The starting design is a 63-residue minibinder that lays two helices against a peptidoglycan-binding protein from Rothia dentocariosa.

Target sequence: MSLESTNLSRRKLLKAGAIGVPAAGVLAFGSTLVTATSANAISADGWWGEETSAGLQRFLNVVVSHFNVTVDGWIRSQPSKYAPYCPGIIGGWEWVSSGQIGSPTIAAMKEWLDVHELGGFLTLPTIRKLQEHYGVNPDYRLDGPSQTIQALQNEINQYV

Starting design: QRKNYTEESIKIRKDVEEYTEQLADDDAREFAKDEEDYEQLYDMFYDDLLELYLDYFGLEGQQ

Co-folded model of the target and the binder:
Amino acid sequence: MSLESTNLSRRKLLKAGAIGVPAAGVLAFGSTLVTATSANAISADGWWGEETSAGLQRFLNVVVSHFNVTVDGWIRSQPSKYAPYCPGIIGGWEWVSSGQIGSPTIAAMKEWLDVHELGGFLTLPTIRKLQEHYGVNPDYRLDGPSQTIQALQNEINQYV
Amino acid sequence: QRKNYTEESIKIRKDVEEYTEQLADDDAREFAKDEEDYEQLYDMFYDDLLELYLDYFGLEGQQ
């Protein structure tokens, strides 16, 4: 385990003097490992592009049991009727108007969020669950920039 | 098997409608703060999810 057991009213992740700042952790020098520039770290600016889709795939490969996809930064086959709710999604994402088959990445995200709707489609209930997960005002929008997208990006960066 | 296709299509559409009703009810009850909000959310979710699932099962555009 990486680290610190001392402040670990929760557990952690630092080593003999290092690490893991899971939710606003407190070991400042350990936090350098989370903020260190990793080849996998993504921008956390509230805009969803290819980096965010790739980061989401890496994150879900870690946190969802039995999920393992090639990280290609591309989320396919999403219903375009939701695009007006998501002006912050600017890349790494395919909107389609019919014949949508969905994305396994989104199905895994829904499993992670405990959304029980069939299919790998980002729906309004899924956006609401993501907003409630991060304590953001649940307005069913992923704006550009989005506090919700930024929170997701920050969480993804804790697993890089 | 034209006859089987028609019967199967009717069964699948009915199942999709029932599933969509259950999802819309479940989701609206999870998120609604009061009964007026529930009614609004239910209608929003049902209309969007029905269209989505009819297309997903290849039933959209059957007229």
């Amino acid at each position: 385990m990486s680290l610190e057991s001392t402040n670990l009213s929760r557990r952690k992740l630092l080593k003999a003097g290092a690490i893991g700042v899971p939710a606003a952790g407190v070991l400042a020098f350990g936090s350098t490992l989370v903020t260190a520039t990793s080849a996998n770290a993504i921008s956390a600016d509230g805009w969803w592009g290819e980096e965010t889709s790739a980061g989401l795939q890496r994150f879900l490969n870690v946190v969802v049991s039995h999920f393992n996809v090639t990280v290609d930064g591309w989320i396919r086959s999403q219903p375009s009727k939701y695009a007006p709710y998501c002006p912050g999604i600017i890349g790494g994402w395919e909107w389609v108007s019919s014949g949508q088959i969905g994305s396994p990445t989104i199905a895994a995200m829904k499993e992670w969020l405990d959304v029980h709707e069939l299919g790998g489609f980002l729906t309004l209930p899924t956006i609401r669950k993501l907003q409630e997960h991060y304590g953001v005002n649940p307005d069913y929008r992923l704006d550009g920039p989005s506090q919700t997208i930024q929170a997701l990006q920050n969480e993804i960066n804790q697993y890089v | 098997q034209r006859k089987n296709y028609t019967e199967e299509s009717i069964k699948i559409r009915k199942d999709v409608e029932e599933y969509t009703e259950q999802l819309a009810d479940d989701d609206a009850r999870e998120f609604a703060k009061d009964e007026e909000d529930y009614e609004q959310l239910y209608d929003m979710f049902y209309d969007d999810l029905l269209e989505l699932y009819l297309d997903y099962f290849g039933l959209e555009g059957q007229q």

The binder's first helix reaches from target loop residues E117 and L118 to the target helix bearing P125, R128, K129 and E132. Its second helix sets acidic side chains beside the target's K81 and hydrophobic ones against L118, F121, T123, L124 and Y140. All structures and binding effects described here are inferred by computation, not observed in experiments.

## Design 1: L49I

Does L49I, in the second helix, push the binder's affinity up or down?

Prediction: Down. Leucine rests against the target's T123, whereas isoleucine finds no lasting contact. Branching closer to the backbone probably makes it a poorer fit.

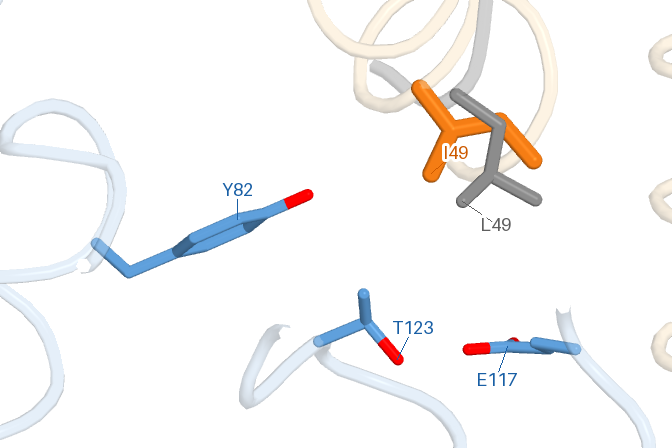
L49I beside target Y82, E117 and T123, with the old side chain gray, the new one orange and target residues blue. Here and below, any dashes link polar atoms that lie close in one sampled model; some don't hold up in repeat predictions, and the text doesn't count them.

## Design 2: D48R and L49M

Is the variant with D48R and L49M predicted to bind more strongly than the starting design?

Prediction: No, it appears to bind far more weakly. Binder D48 forms a salt bridge with target K81, and L49 touches target T123, but the variant cannot be placed reliably. Arginine may repel K81, though the two substitutions cannot be judged separately.

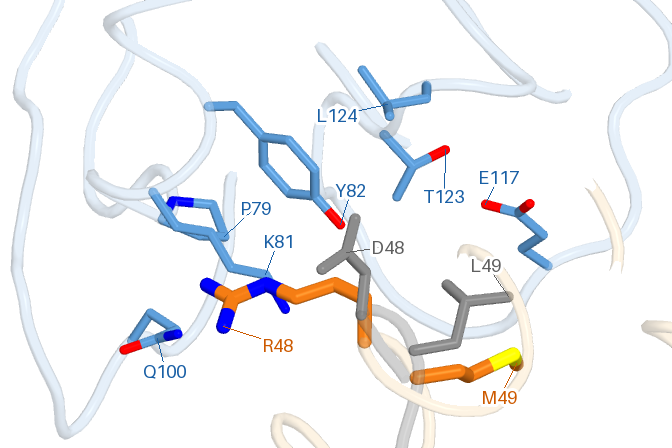
D48R and L49M, overlaid on the earlier pose, near target K81 and T123.

## Design 3: Y19H

Is it correct to say that Y19H, in the first helix, outperforms the starting design?

Prediction: No, it underperforms. Tyrosine lies against the target's L118 and hydrogen-bonds to its backbone. With histidine the binder's placement is uncertain, perhaps because the shorter side chain cannot do both jobs.

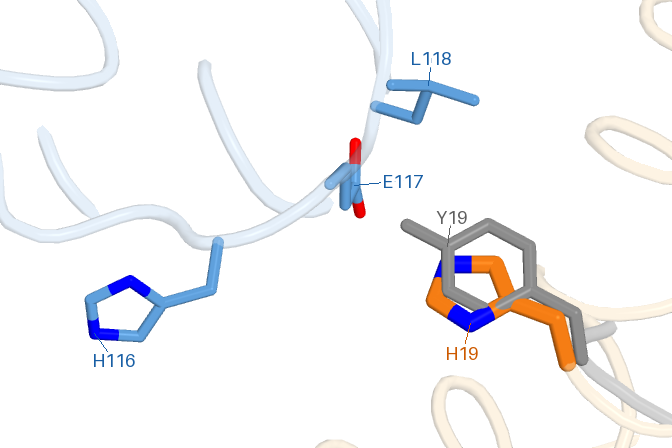
Y19H, overlaid on the earlier pose, near target H116, E117 and L118.

## Design 4: E51W

Is E51W, in the second helix, a gain or a loss for binding?

Prediction: Seemingly a wash. Glutamate's salt bridge with target K81 gives way to tryptophan lying against P79 and K81. The new packing may offset the lost charge pair, and the starting design stays in place.

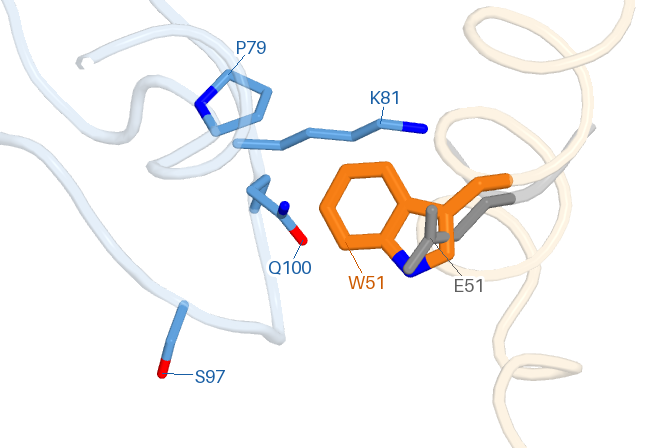
E51W beside target P79 and K81.

## Design 5: D55E

Does D55E, late in the second helix, damage the interface?

Prediction: No, it likely benefits binding. Aspartate hydrogen-bonds to the backbone of target G99 and Q100, while glutamate leans against Q100 instead. Elsewhere, binder D48 gains a hydrogen bond to the backbone of target L124, and binder F31 leaves target P125. The longer acid may let the helix settle more comfortably. D55E is carried forward.

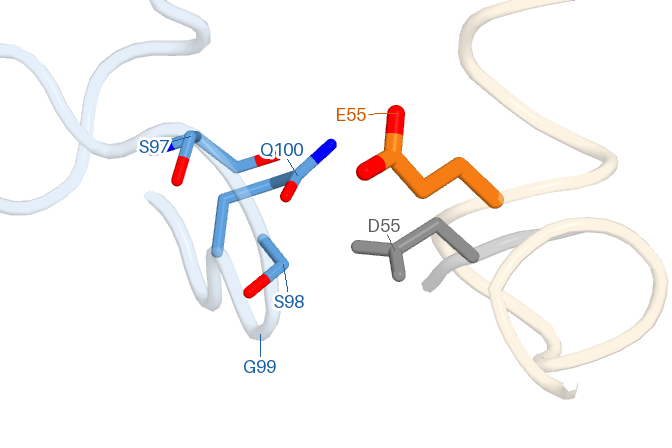
D55E beside target G99 and Q100.

## Design 6: E51R and E55Q

Is binding lower or higher after adding E51R and E55Q to the best design so far?

Prediction: Lower. The binder adopts a different pose. Its residue 51 trades a salt bridge with target K81 for one with E117, and its residue 55 moves from target Q100 to L118, hydrogen-bonding to the backbone. Losing both acids may undermine the original arrangement.

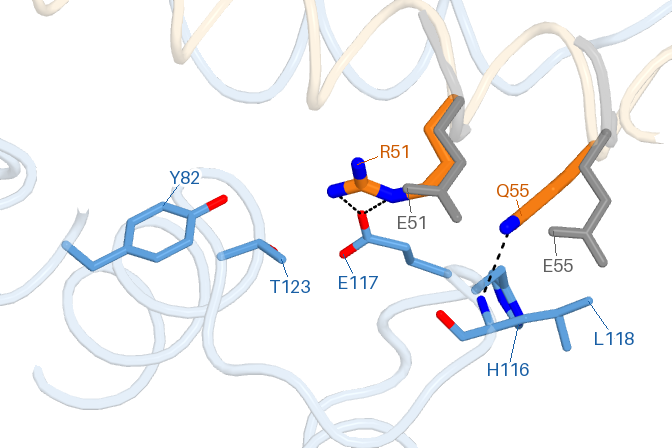
E51R and E55Q near target E117 and L118, with the old binder overlaid on the new pose.

## Design 7: L49Q

Which way does L49Q move the binder's affinity?

Prediction: Down. Glutamine hydrogen-bonds to target E117 but gives up leucine's contact with T123. Binder F31 regains target P125, while binder D48 loses its bond to target L124. Together with L49I, this suggests that leucine's fit is worth more here than a new polar contact.

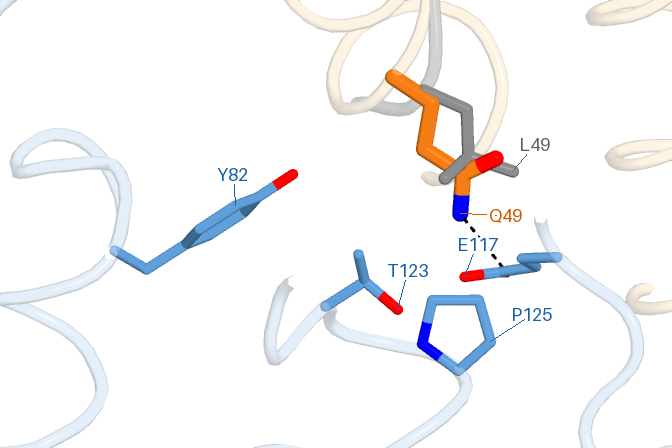
L49Q beside target E117, T123 and P125.

## Design 8: F31L

Is F31L, in the first helix, predicted to strengthen binding?

Prediction: No, it appears to weaken it. Both residues touch target R128, K129 and E132 and bond to R128 through their backbone, so these contacts do not explain the result. Leucine's smaller surface may matter. Binder K33 also comes near the like-charged target R128, and binder F45 loses target L124.

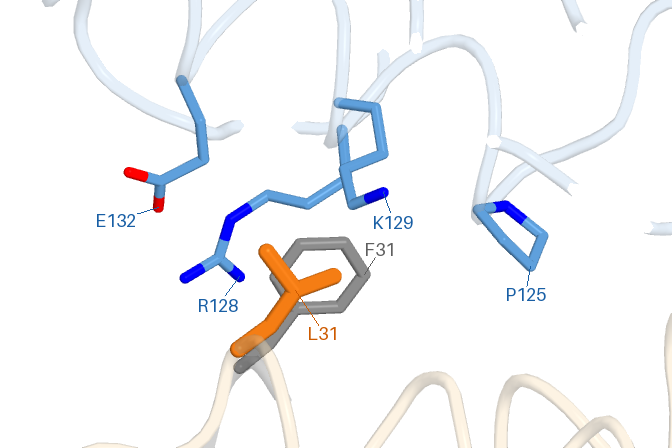
F31L beside target R128, K129 and E132.

## Design 9: L41N and E51N

Does the variant with L41N and E51N, both in the second helix, outperform the best design so far?

Prediction: No, it underperforms by a wide margin. Beforehand, L41 only grazes target R128 and Y140, while E51 pairs with target K81. Afterward, no dependable pose emerges. E51W loses that salt bridge harmlessly, so the bridge alone is an unlikely explanation.

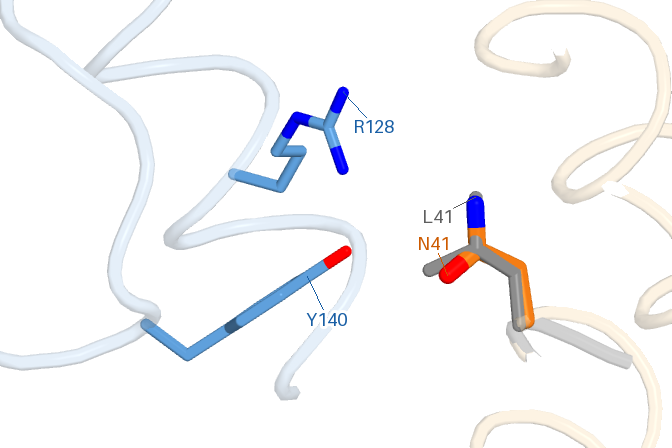
L41N beside target R128 and Y140.

## Design 10: D27Y and F31W

Would you call D27Y with F31W, a turn apart on the first helix, a gain or a loss?

Prediction: Seemingly a large gain. D27 sits near the like-charged target E117, whereas tyrosine hydrogen-bonds to it and still touches P125. Tryptophan keeps phenylalanine's packing against target R128, K129 and E132, adds P125, and hydrogen-bonds to E132 in place of R128.

Relieved repulsion and broader aromatic contact plausibly outweigh the binder's lost contacts with target L124, although neither substitution is tested alone. Both are carried forward.

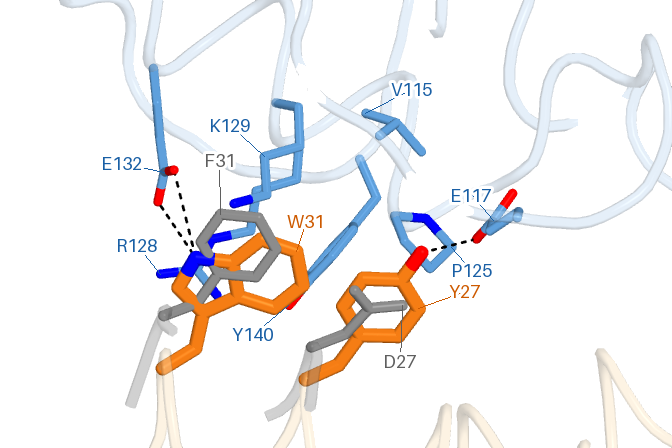
D27Y and F31W beside target E117, P125, R128, K129 and E132.

## Design 11: D37N and L52D

Do D37N and L52D, both in the second helix, harm the interface?

Prediction: No, binding likely holds. Binder position 37 has no stable target contact either way. At 52, leucine touches target P79 and F121. Aspartate keeps F121, forms a salt bridge with K81, and hydrogen-bonds to Y82 and, through its backbone, Q100. However, binder D48 and E55 lose their own bonds to target Y82 and Q100, so the changes may cancel. This pair is set aside.

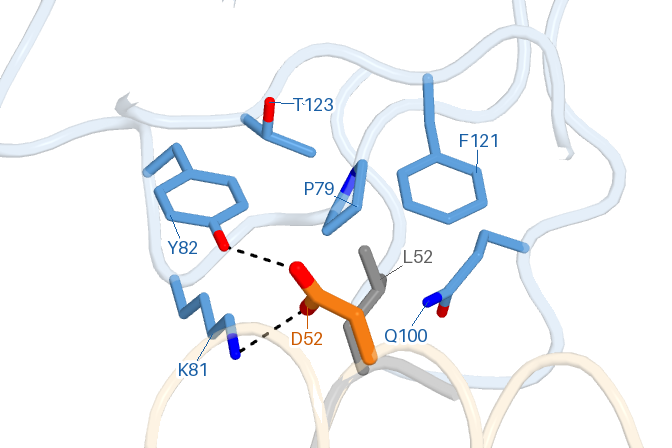
L52D beside target K81, Y82, Q100 and F121.

## Design 12: D47N and L52D

Is binding lower or higher when L52D comes with D47N instead?

Prediction: Essentially the same as in the best design so far. Binder position 47, in the second helix, has no regular target partner before or after. D52 again takes over the hydrogen bonds to target Y82 and Q100, apparently an even trade. Design 10 remains the reference.

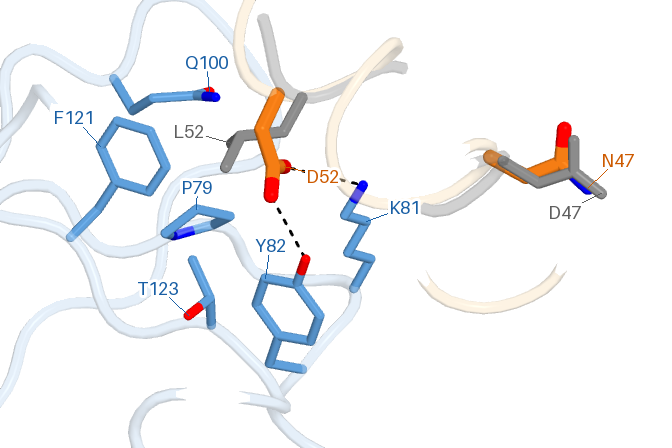
D47N and L52D, shown with target K81, Y82 and Q100.

## Design 13: K14A and L52D

Does pairing L52D with K14A, in the first helix, push affinity up or down?

Prediction: Up. Neither lysine nor alanine at binder position 14 engages the target, and D52 makes the same contacts as in the previous two designs, so the interface does not explain the gain. Alanine might stabilize the helix, or removing a positive charge might help. Both substitutions are carried forward.

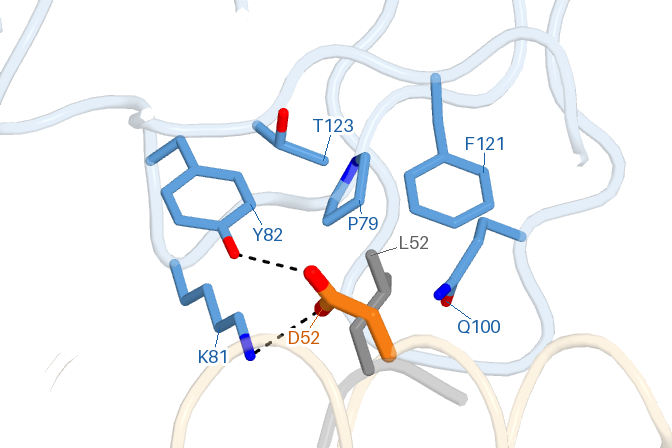
L52D beside target P79, K81, Y82 and F121.

## Design 14: W31N and D48I

Is the variant with W31N and D48I expected to bind more strongly?

Prediction: No, it appears to bind much more weakly. Tryptophan spans target P125, R128, K129 and E132, but asparagine reaches only R128. Isoleucine at 48 keeps the backbone bond to target K81 and touches Y82 and L124, yet forfeits the salt bridge. Either loss could contribute.

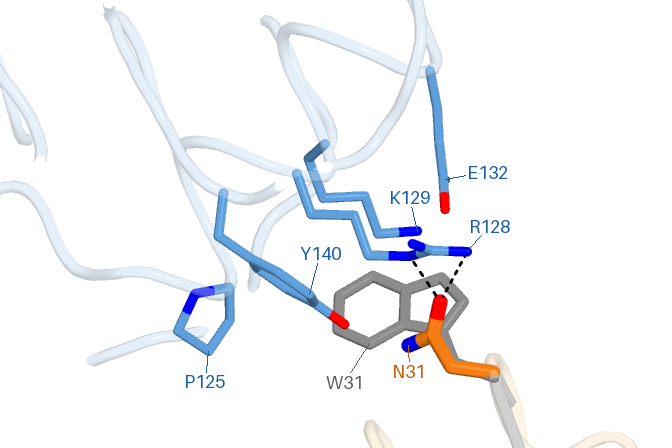
W31N beside target P125, R128, K129 and E132.

## Design 15: F57H

Is it fair to say that F57H, late in the second helix, beats the best design so far?

Prediction: No, it falls far short. Phenylalanine only brushes target L118, and histidine makes no persistent contact. So small a change hardly explains the drop, though the hydrophobic ring may also support the binder's own fold.

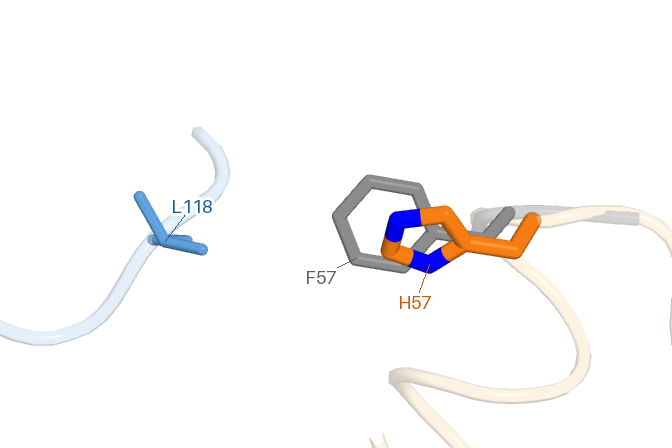
F57H beside target L118.

## Design 16: E55R

In your view, is E55R a gain or a loss for binding?

Prediction: Seemingly a heavy loss. Glutamate sits lightly against the target loop from S97 to Q100, while the arginine variant has no trustworthy placement. A bulky positive residue may disturb the acidic stretch of the binder that faces target K81.

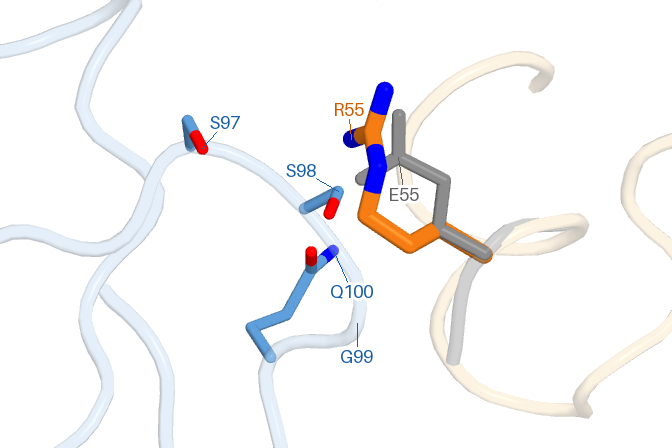
E55R, overlaid on the earlier pose, near target S97 through Q100.

## Design 17: Y53E

Does Y53E, in the second helix, damage the interface?

Prediction: Yes, binding likely suffers badly. Tyrosine hydrogen-bonds to the backbone of target L118 and nestles against L118 and F121. Glutamate keeps none of this, the pose shifts, and binder D52 loses its bond to target Q100. A charged group probably suits this hydrophobic patch poorly.

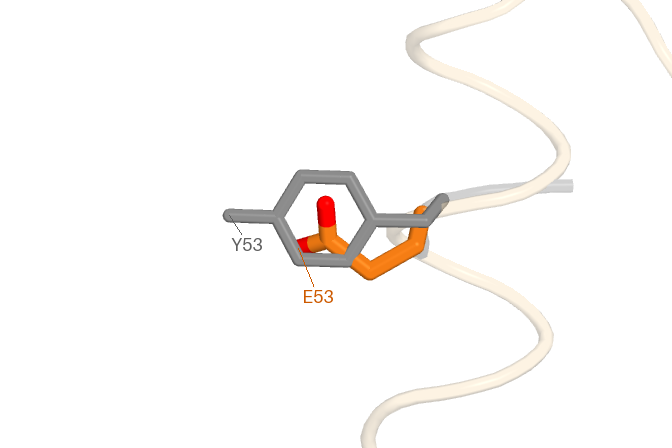
Y53E, with the old binder overlaid on the new pose.

## What this target wants

The best design overall is design 13, which carries K14A, D27Y, F31W, L52D and D55E. It is predicted to bind far better than the start, with a confidently modelled interface.

Final sequence: QRKNYTEESIKIRADVEEYTEQLADDYAREWAKDEEDYEQLYDMFYDDLLEDYLEYFGLEGQQ

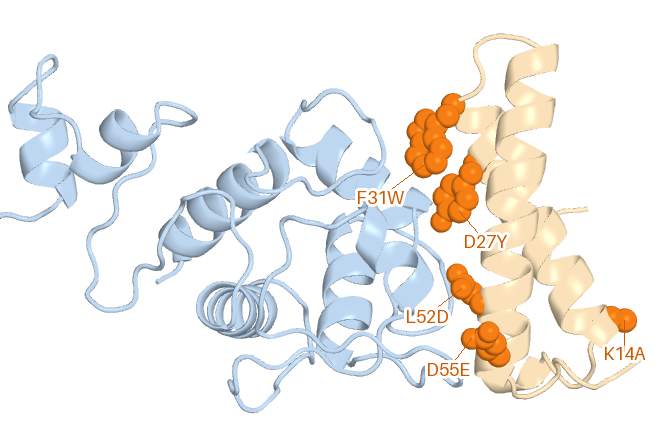
The final complex, with the target pale blue, the binder pale orange and side chains that differ from the start as orange spheres.

The predictions favor aromatic side chains along the target's surface from E117 to E132. Binder tyrosines 19 and 53 both cover target L118 and bond to its backbone, while the binder's Y27 and W31 together combine broad packing with hydrogen bonds to target E117 and E132. Leucine is preferred at binder position 49, against target T123, and phenylalanine at position 57.

Near target K81 and Q100, they favor an acidic binder face, with aspartate at 48 and glutamate at 55. Position 51 tolerates tryptophan, and 52 accepts leucine or aspartate, the latter bringing a gain only alongside K14A. They argue against putting arginine on this face, replacing L41 and E51 together with asparagine, or exchanging the aromatics at 19, 31, 53 and 57 for smaller side chains.